Q: What is the target, and where does the binder sit on it?

A: It is an archaeal MoaD/ThiS family protein. The binder, a 114-residue nanobody, is modelled against a patch of strands and neighbouring loops. All structures and binding effects discussed here are computed, not measured.

Q: Here is the target: MHIEVLCFGPLAEALGWRNRQVILPDAARIIDLVSQLGIEVWNTAGLAFAINGEMATSDSILTEGMEVALLPPLSGG

And here is the starting nanobody: QVQLVESGGGLVQVGGSLRLSCVVSGSVGRILYYGWYRQAPGKRREMVADILFYGGTDYAGSVKGRFTISRDNAKKTSYLQMNNVKPEDTGVYYCRLLAGGSYWGQGTQVTVSS

Here is the predicted structure of the unmutated complex.
């Protein structure tokens, strides 16, 4: 399935892109997207997620054509 | 229905300043992101500045140090302060919102005159 991925801030700088279409297996979750992009370190640092502009979690199931925003933290709190 | 209304565009002299506003009307979910984009004649739309829900900001290299994005969550409004404008800043400026949906405004024209 095809997912539109949006990246912002330091994550976009680290990846070298701000938006990209990503192909994932059917029934993949956001955590599977994180793994495929190799950004697990960002997830442990407090990466937030949105699907079609709504807050989501790493366990959220993805479907064809969804827009996933990867929202990096700017501070540890 | 959610609507984004940009305002504050117009004619500005090189080296001048302009403040754009994006007001969100309608019932939205939690606001996660405001972005400002622009499109110059003959070019693709490009990101100018954005601000995430916890306050983090990012800027295109061509505007860094000259433009400042801010927001007022109580007013559901984002601002783009444009200082020391250059002819290359001419274009239509669009607001982008992520808040229970992904939304774009209609755009406001900024024209920098020499």
């Amino acid at each position: 399935m095809h997912i539109e991925v949006l990246c912002f801030g330091p994550l976009a700088e680290a990846l070298g892109w701000r938006n990209r279409q990503v192909i994932l297996p059917d029934a993949a979750r956001i955590i599977d997207l994180v793994s495929q992009l190799g950004i697990e370190v960002w997830n442990t640092a407090g990466l937030a997620f949105a699907i079609n502009g709504e807050m989501a979690t790493s366990d959220s199931i993805l479907t064809e054509g969804m827009e996933v925003a990867l929202l990096p933290p700017l501070s540890g709190g | 229905q959610v609507q984004l209304v940009e305002s504050g565009g117009g004619l500005v002299q090189v080296g001048g300043s302009l403040r754009l506003s994006c007001v969100v009307s309608g019932s939205v979910g939690r606001i996660l992101y405001y972005g400002w984009y622009r499109q110059a004649p003959g070019k693709r739309r490009e990101m100018v500045a954005d601000i995430l829900f916890y306050g983090g900001t990012d800027y295109a290299g061509s505007v860094k140090g000259r433009f400042t994005i801010s927001r007022d969550n109580a007013k559901k409004t984002s601002y783009l302060q444009m200082n020391n404008v250059k002819p290359e800043d001419t274009g239509v400026y669009y607001c982008r919102l992520l808040a229970g949906g992904s939304y774009w405004g209609q755009g406001t024209q900024v024209t920098v005159s020499s």

How are variants compared?

A: Each is made from the reference, the best design so far, and judged against it. Substitutions are always in the binder. Numbering runs sequentially along each chain rather than following an antibody scheme.

Q: Briefly, what does S102G do to binding?

A: It is predicted to impair it. S102, in the binder's CDR3 loop, hydrogen-bonds to target E67. Glycine has no hydroxyl to offer that carboxylate and may also loosen the loop, though the variant cannot be placed reliably enough to tell. S102 stays.

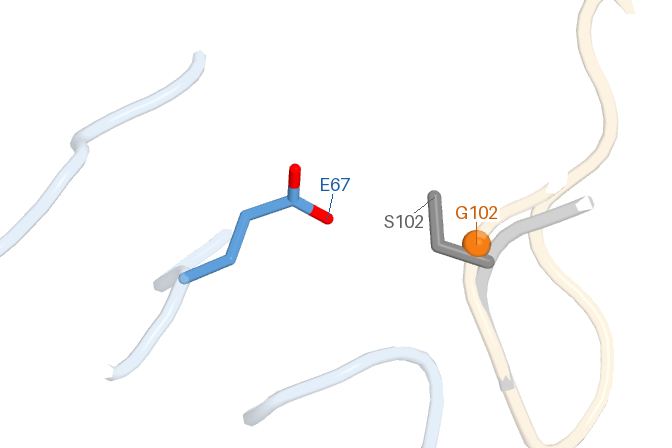
S102G beside target E67, with the old side chain in gray, the new residue in orange and the target in blue. Here and below, any dashes link polar atoms that lie close in one sampled model; the text follows the consensus of the predictions, so the two can differ.

Q: Suppose someone swaps in A99S. Is that an upgrade?

A: No, a predicted downgrade. A99 in CDR3 only grazes target G53, and the serine variant has no dependable bound position. So faint a contact does not explain the loss. Alanine remains.

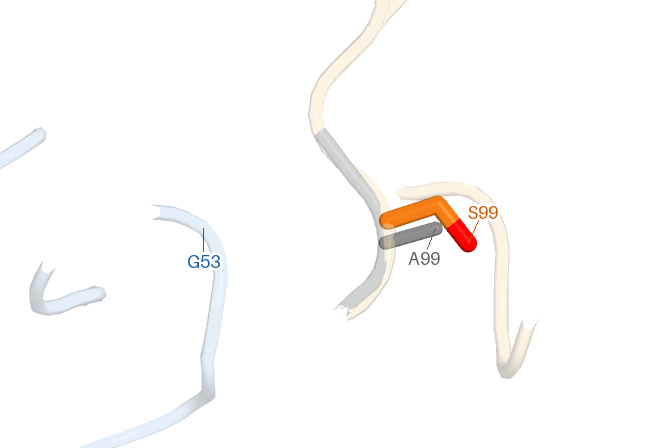
A99S beside target G53.

Q: How does Y34W compare with the reference in affinity?

A: It is predicted to outperform it by far, and becomes the new reference. Neither residue at this CDR1 position makes lasting contact with the target. Elsewhere, binder S102 gains packing and a backbone hydrogen bond with target N52, while binder D58 leaves target G9. The larger ring may act indirectly, by settling the binding loops.

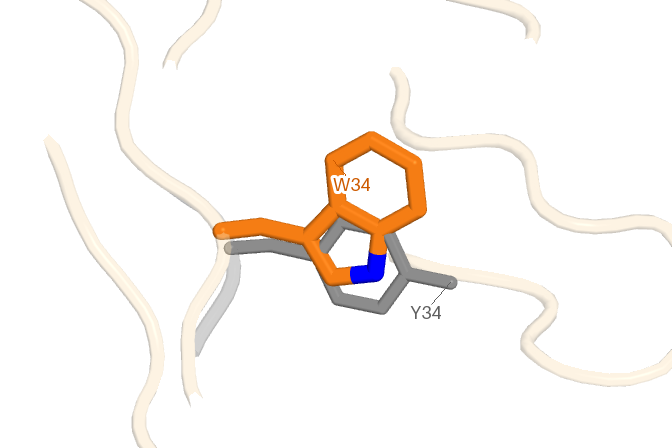
Y34W, with no target residue near enough to draw.

Q: Should Y33F be considered a gain-of-binding variant?

A: No, it loses a great deal of predicted binding. Both rings at this CDR1 position rest against target F8, but binder R96 no longer lies against target L6. Since only a hydroxyl is removed, that group may help organise the surrounding interface. Y33 is kept.

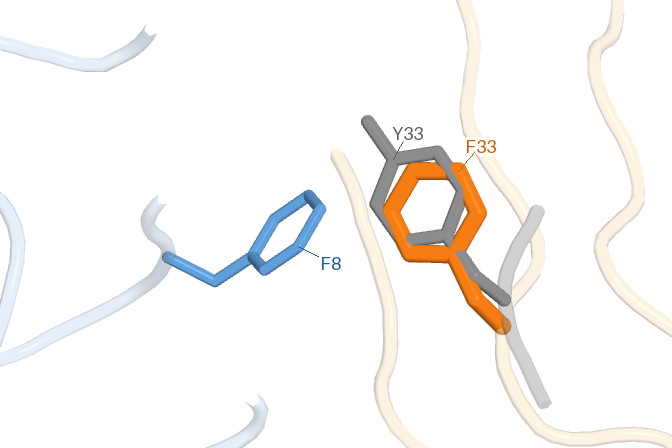
Y33F beside target F8.

Q: Should I worry about what Y33V with L52K does to binding?

A: Yes, binding is predicted to worsen, so neither is kept. V33 still meets target F8, but in CDR2, L52's packing against target F8 and P72 gives way to a lysine that just brushes target L71. Binder L32, Y54 and D58 lose their respective contacts with target L71, P73 and R18. In return, binder D50 reaches target F8, and binder G101 gains a backbone hydrogen bond with target N52. A charge probably suits this nonpolar patch poorly, but the two effects cannot be separated.

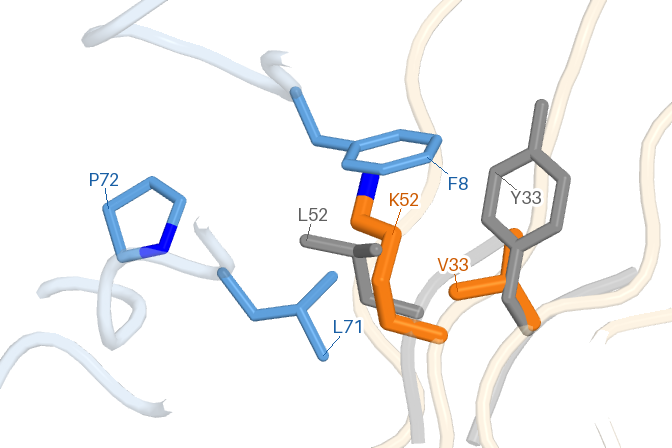
Y33V and L52K with target F8, L71 and P72.

Q: And L52A on its own?

A: It sharply impairs predicted binding. Leucine spans target F8 and P72, whereas the alanine variant finds no convincing placement. A methyl group is probably too short to cover those two rings, so L52 stays.

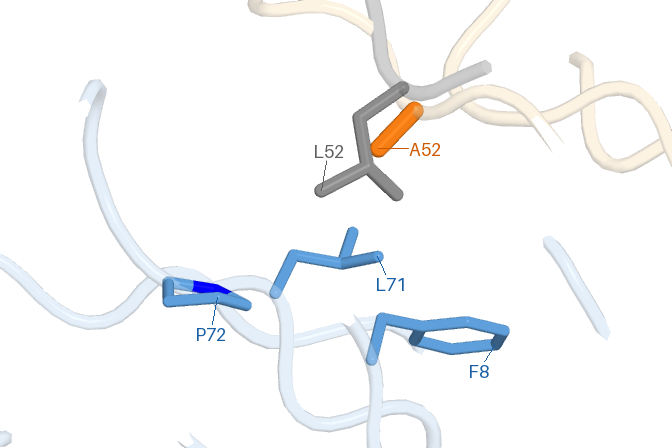
L52A with target F8, L71 and P72.

Q: Would G56A together with T57I be an upgrade?

A: Yes, a predicted upgrade, and both join Y34W in the reference. In CDR2, position 56 skims target L74 before and after, and position 57 has no persistent target contact either way. Binder L32 even loses its packing against target L71. The contacts do not explain the gain, and neither substitution can be credited alone.

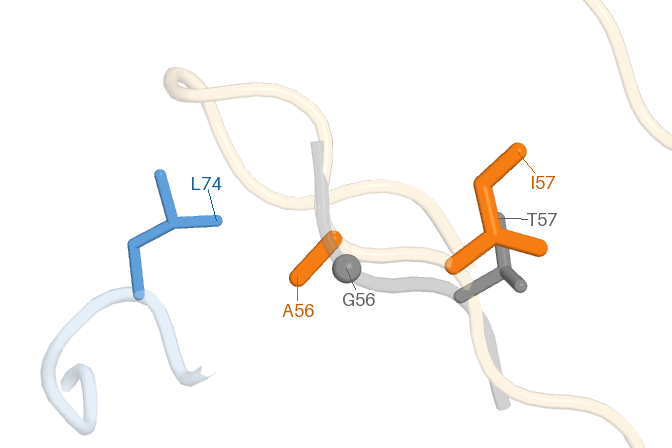
G56A and T57I with target L74.

Q: How does L32F with L52D compare with the reference?

A: It falls far short in predicted affinity, and both leucines stay. L32 in CDR1 lies against target E54 and M55, and L52 against target F8 and P72; the variant's arrangement is uncertain. Burying aspartate against nonpolar rings is probably costly, and phenylalanine may crowd its neighbours, but either could be responsible.

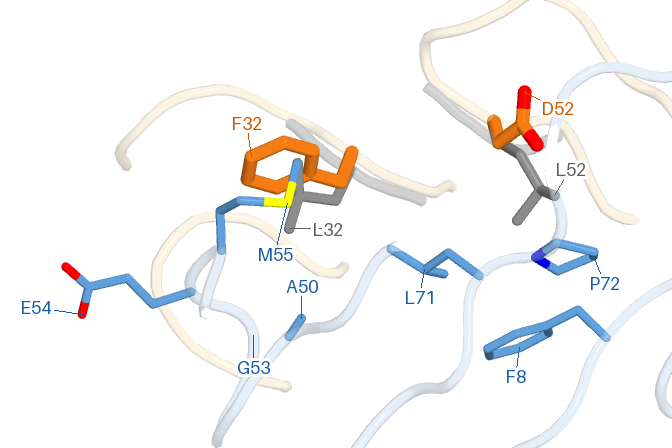
L32F and L52D laid onto the reference's pose, with target residues including F8, E54, M55 and P72.

Q: Does D50S with L98T count as a gain of binding?

A: No, the computed loss is large, and the pair is dropped. D50 in CDR2 lightly touches target F8 and R18, while L98 in CDR3 covers target G53. No trustworthy complex emerges for the variant. Shorter, more polar threonine may cover that glycine poorly, though D50S could matter too.

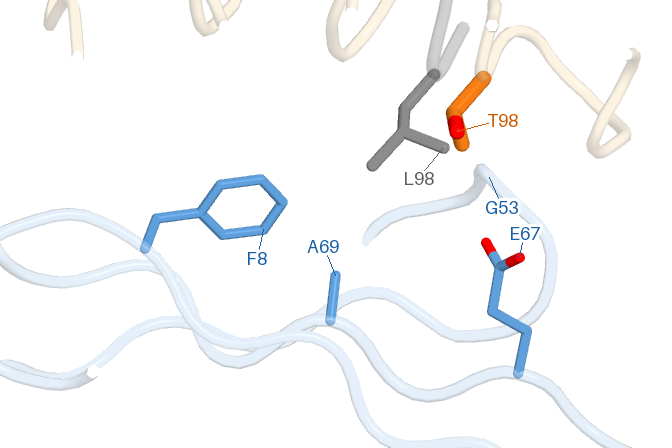
L98T with target F8, G53, E67 and A69.

Q: Is D58L anything to worry about?

A: Yes, binding is predicted to worsen greatly, so D58 stays. This CDR2 aspartate forms a salt bridge with target R18, although it also sits near the like charge of target E13. Leucine instead packs against target G9, and binder L32 regains target L71. A greasy side chain may be a poor match for such charged surroundings.

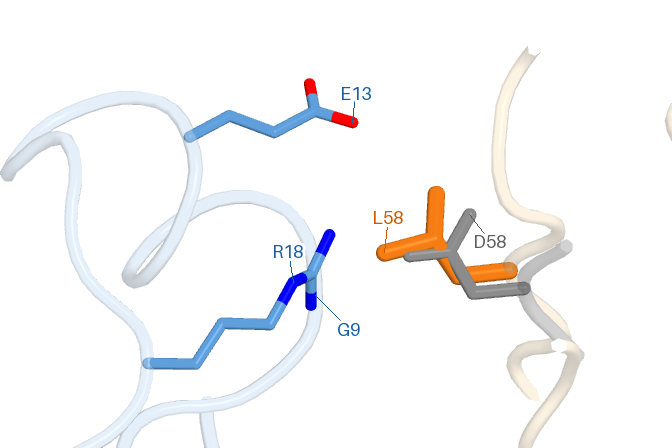
D58L with target G9, E13 and R18.

Q: In short, what do F53Y and Y54N together do?

A: They have about no predicted effect, and the reference stands. In CDR2, F53 rests on target L71; Y53 instead packs against target P72 and L74 and hydrogen-bonds to their backbones. Y54 bonds to the backbone of target P72 and lies along P72, P73 and L74, whereas N54 keeps only the P72 packing. Gains at one position may offset losses at the other.

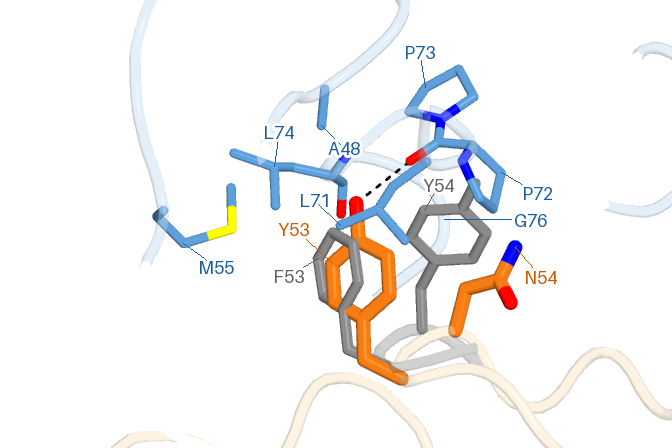
F53Y and Y54N with target residues including L71, P72, P73 and L74.

Q: Suppose Y54H goes in. Is that an upgrade?

A: Yes, it is modelled as an upgrade, and enters the reference. Histidine keeps the hydrogen bond to the backbone of target P72 and the packing against P73 and L74, giving up only the packing against P72. The smaller ring may make that bond more comfortably, but no new contact accounts for the gain.

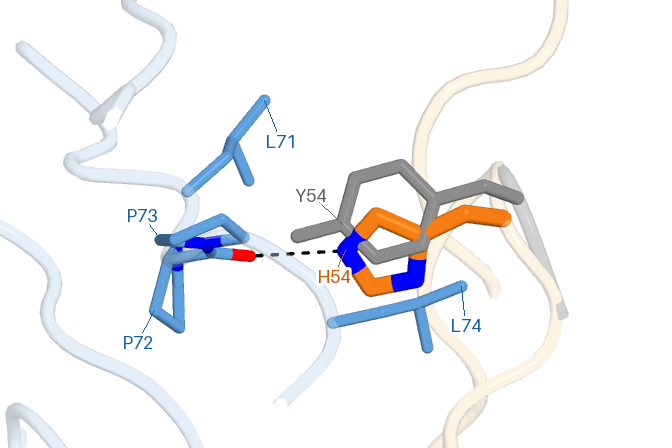
Y54H with target L71, P72, P73 and L74.

Q: How does G100E measure up to the reference?

A: Its predicted affinity falls short, so glycine remains. Both residues at this CDR3 position form a backbone hydrogen bond with target G53, and binder G101 adds one with target N52. The contacts leave the loss unexplained. The loop may prefer glycine's flexibility, or nearby target E54 may repel glutamate.

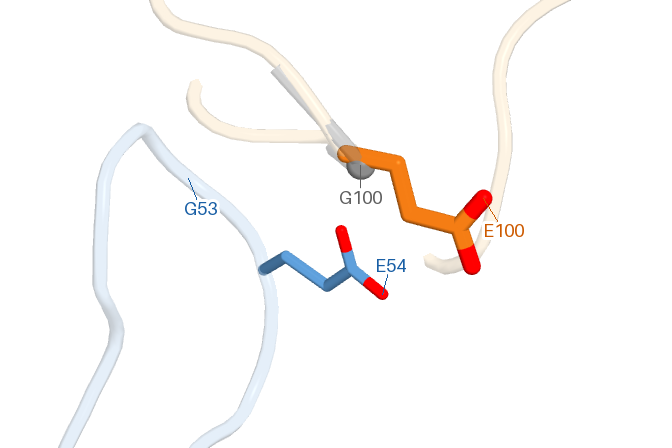
G100E with target G53 and E54.

Q: Is F53I a gain-of-binding variant?

A: No, it is expected to lose binding. F53 sits against target A48 and L71, while isoleucine holds no steady contact. Binder H54 also loses its hydrogen bond to target P72 and its packing against P73. The aromatic ring, which is kept, seems both to cover a nonpolar patch and to position its neighbour.

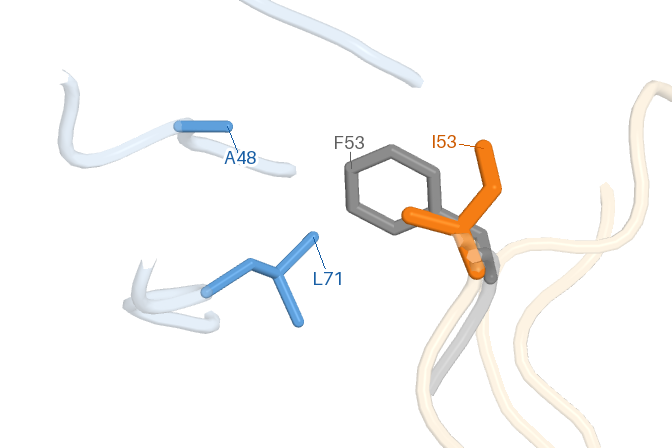
F53I with target A48 and L71.

Q: Should I be concerned about D58T?

A: No, it seems to leave predicted binding alone, and the reference keeps D58. Threonine gives up the salt bridge with target R18 and only brushes target G9. That bridge therefore looks dispensable here, suggesting that leucine's earlier cost has more to do with its bulk or lack of polarity.

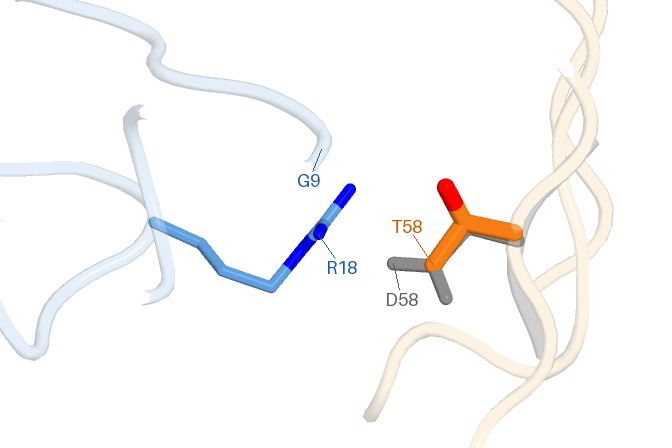
D58T with target G9 and R18.

Q: Briefly, R96K and binding?

A: Essentially no predicted effect, so R96 stays. This CDR3 arginine packs against target L6 and forms a salt bridge with target E67. Lysine keeps only the bridge, which suggests that the positive charge matters more than the packing.

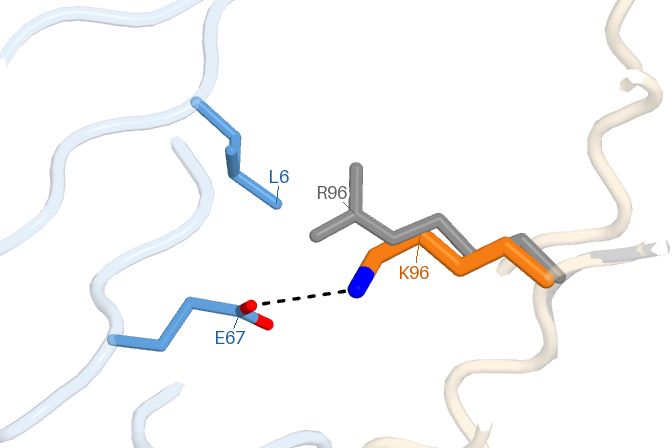
R96K with target L6 and E67.

Q: Would swapping in R30S and R96P be an upgrade?

A: No, a large predicted downgrade, and neither is adopted. R30 in CDR1 only grazes target M55, while R96 engages target L6 and E67. The variant cannot be positioned with confidence. Proline removes the charge facing E67 and may distort the backbone, making it the likelier cause, but it is not tested alone.

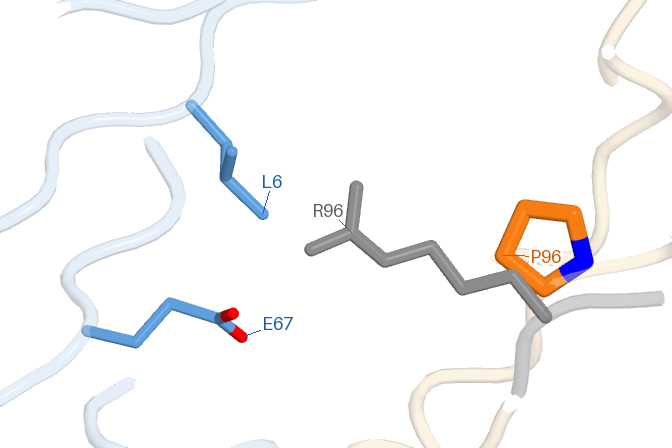
R96P with target L6 and E67.

Q: Which design comes out best overall?

A: The one carrying Y34W, Y54H, G56A and T57I. It is predicted to bind far better than the start, with a confidently modelled interface.

Its sequence is: QVQLVESGGGLVQVGGSLRLSCVVSGSVGRILYWGWYRQAPGKRREMVADILFHGAIDYAGSVKGRFTISRDNAKKTSYLQMNNVKPEDTGVYYCRLLAGGSYWGQGTQVTVSS

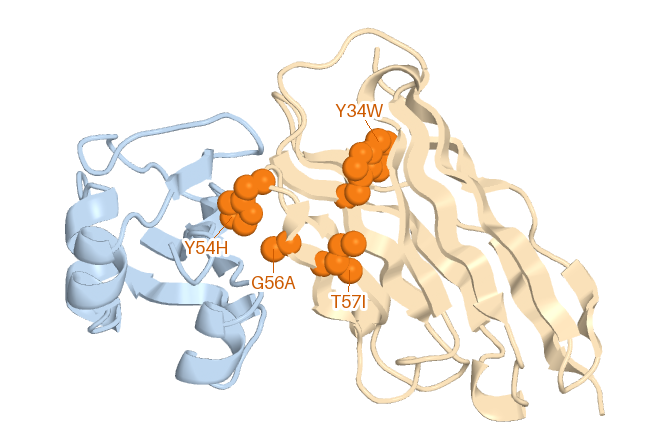
The whole final complex, with the target in pale blue, the binder in pale orange and the side chains that differ from the start as orange spheres.

Q: What does this target want from a binder?

A: The predictions favor nonpolar cover for target F8, A48 and the stretch from L71 to L74. On the binder, that means tyrosine at 33, leucine at 52, an aromatic ring at 53, and histidine at 54 bonding to the target backbone. In CDR3, they favor arginine or lysine at 96 and serine at 102 facing target E67, with backbone hydrogen bonds to target N52 and G53. Binder L32 and L98 add packing, though neither is tested alone. Positions with little or no direct contact count as well: tryptophan at 34 is strongly favored, and A56 and I57 help as a pair.

The predictions argue against shrinking binder L52, and probably against charging it. They also disfavor removing the hydroxyl at 33 or 102, and placing isoleucine at 53, serine at 99 or glutamate at 100. Binder position 58, near target E13 and R18, accepts small, polar aspartate or threonine, but leucine there is best avoided.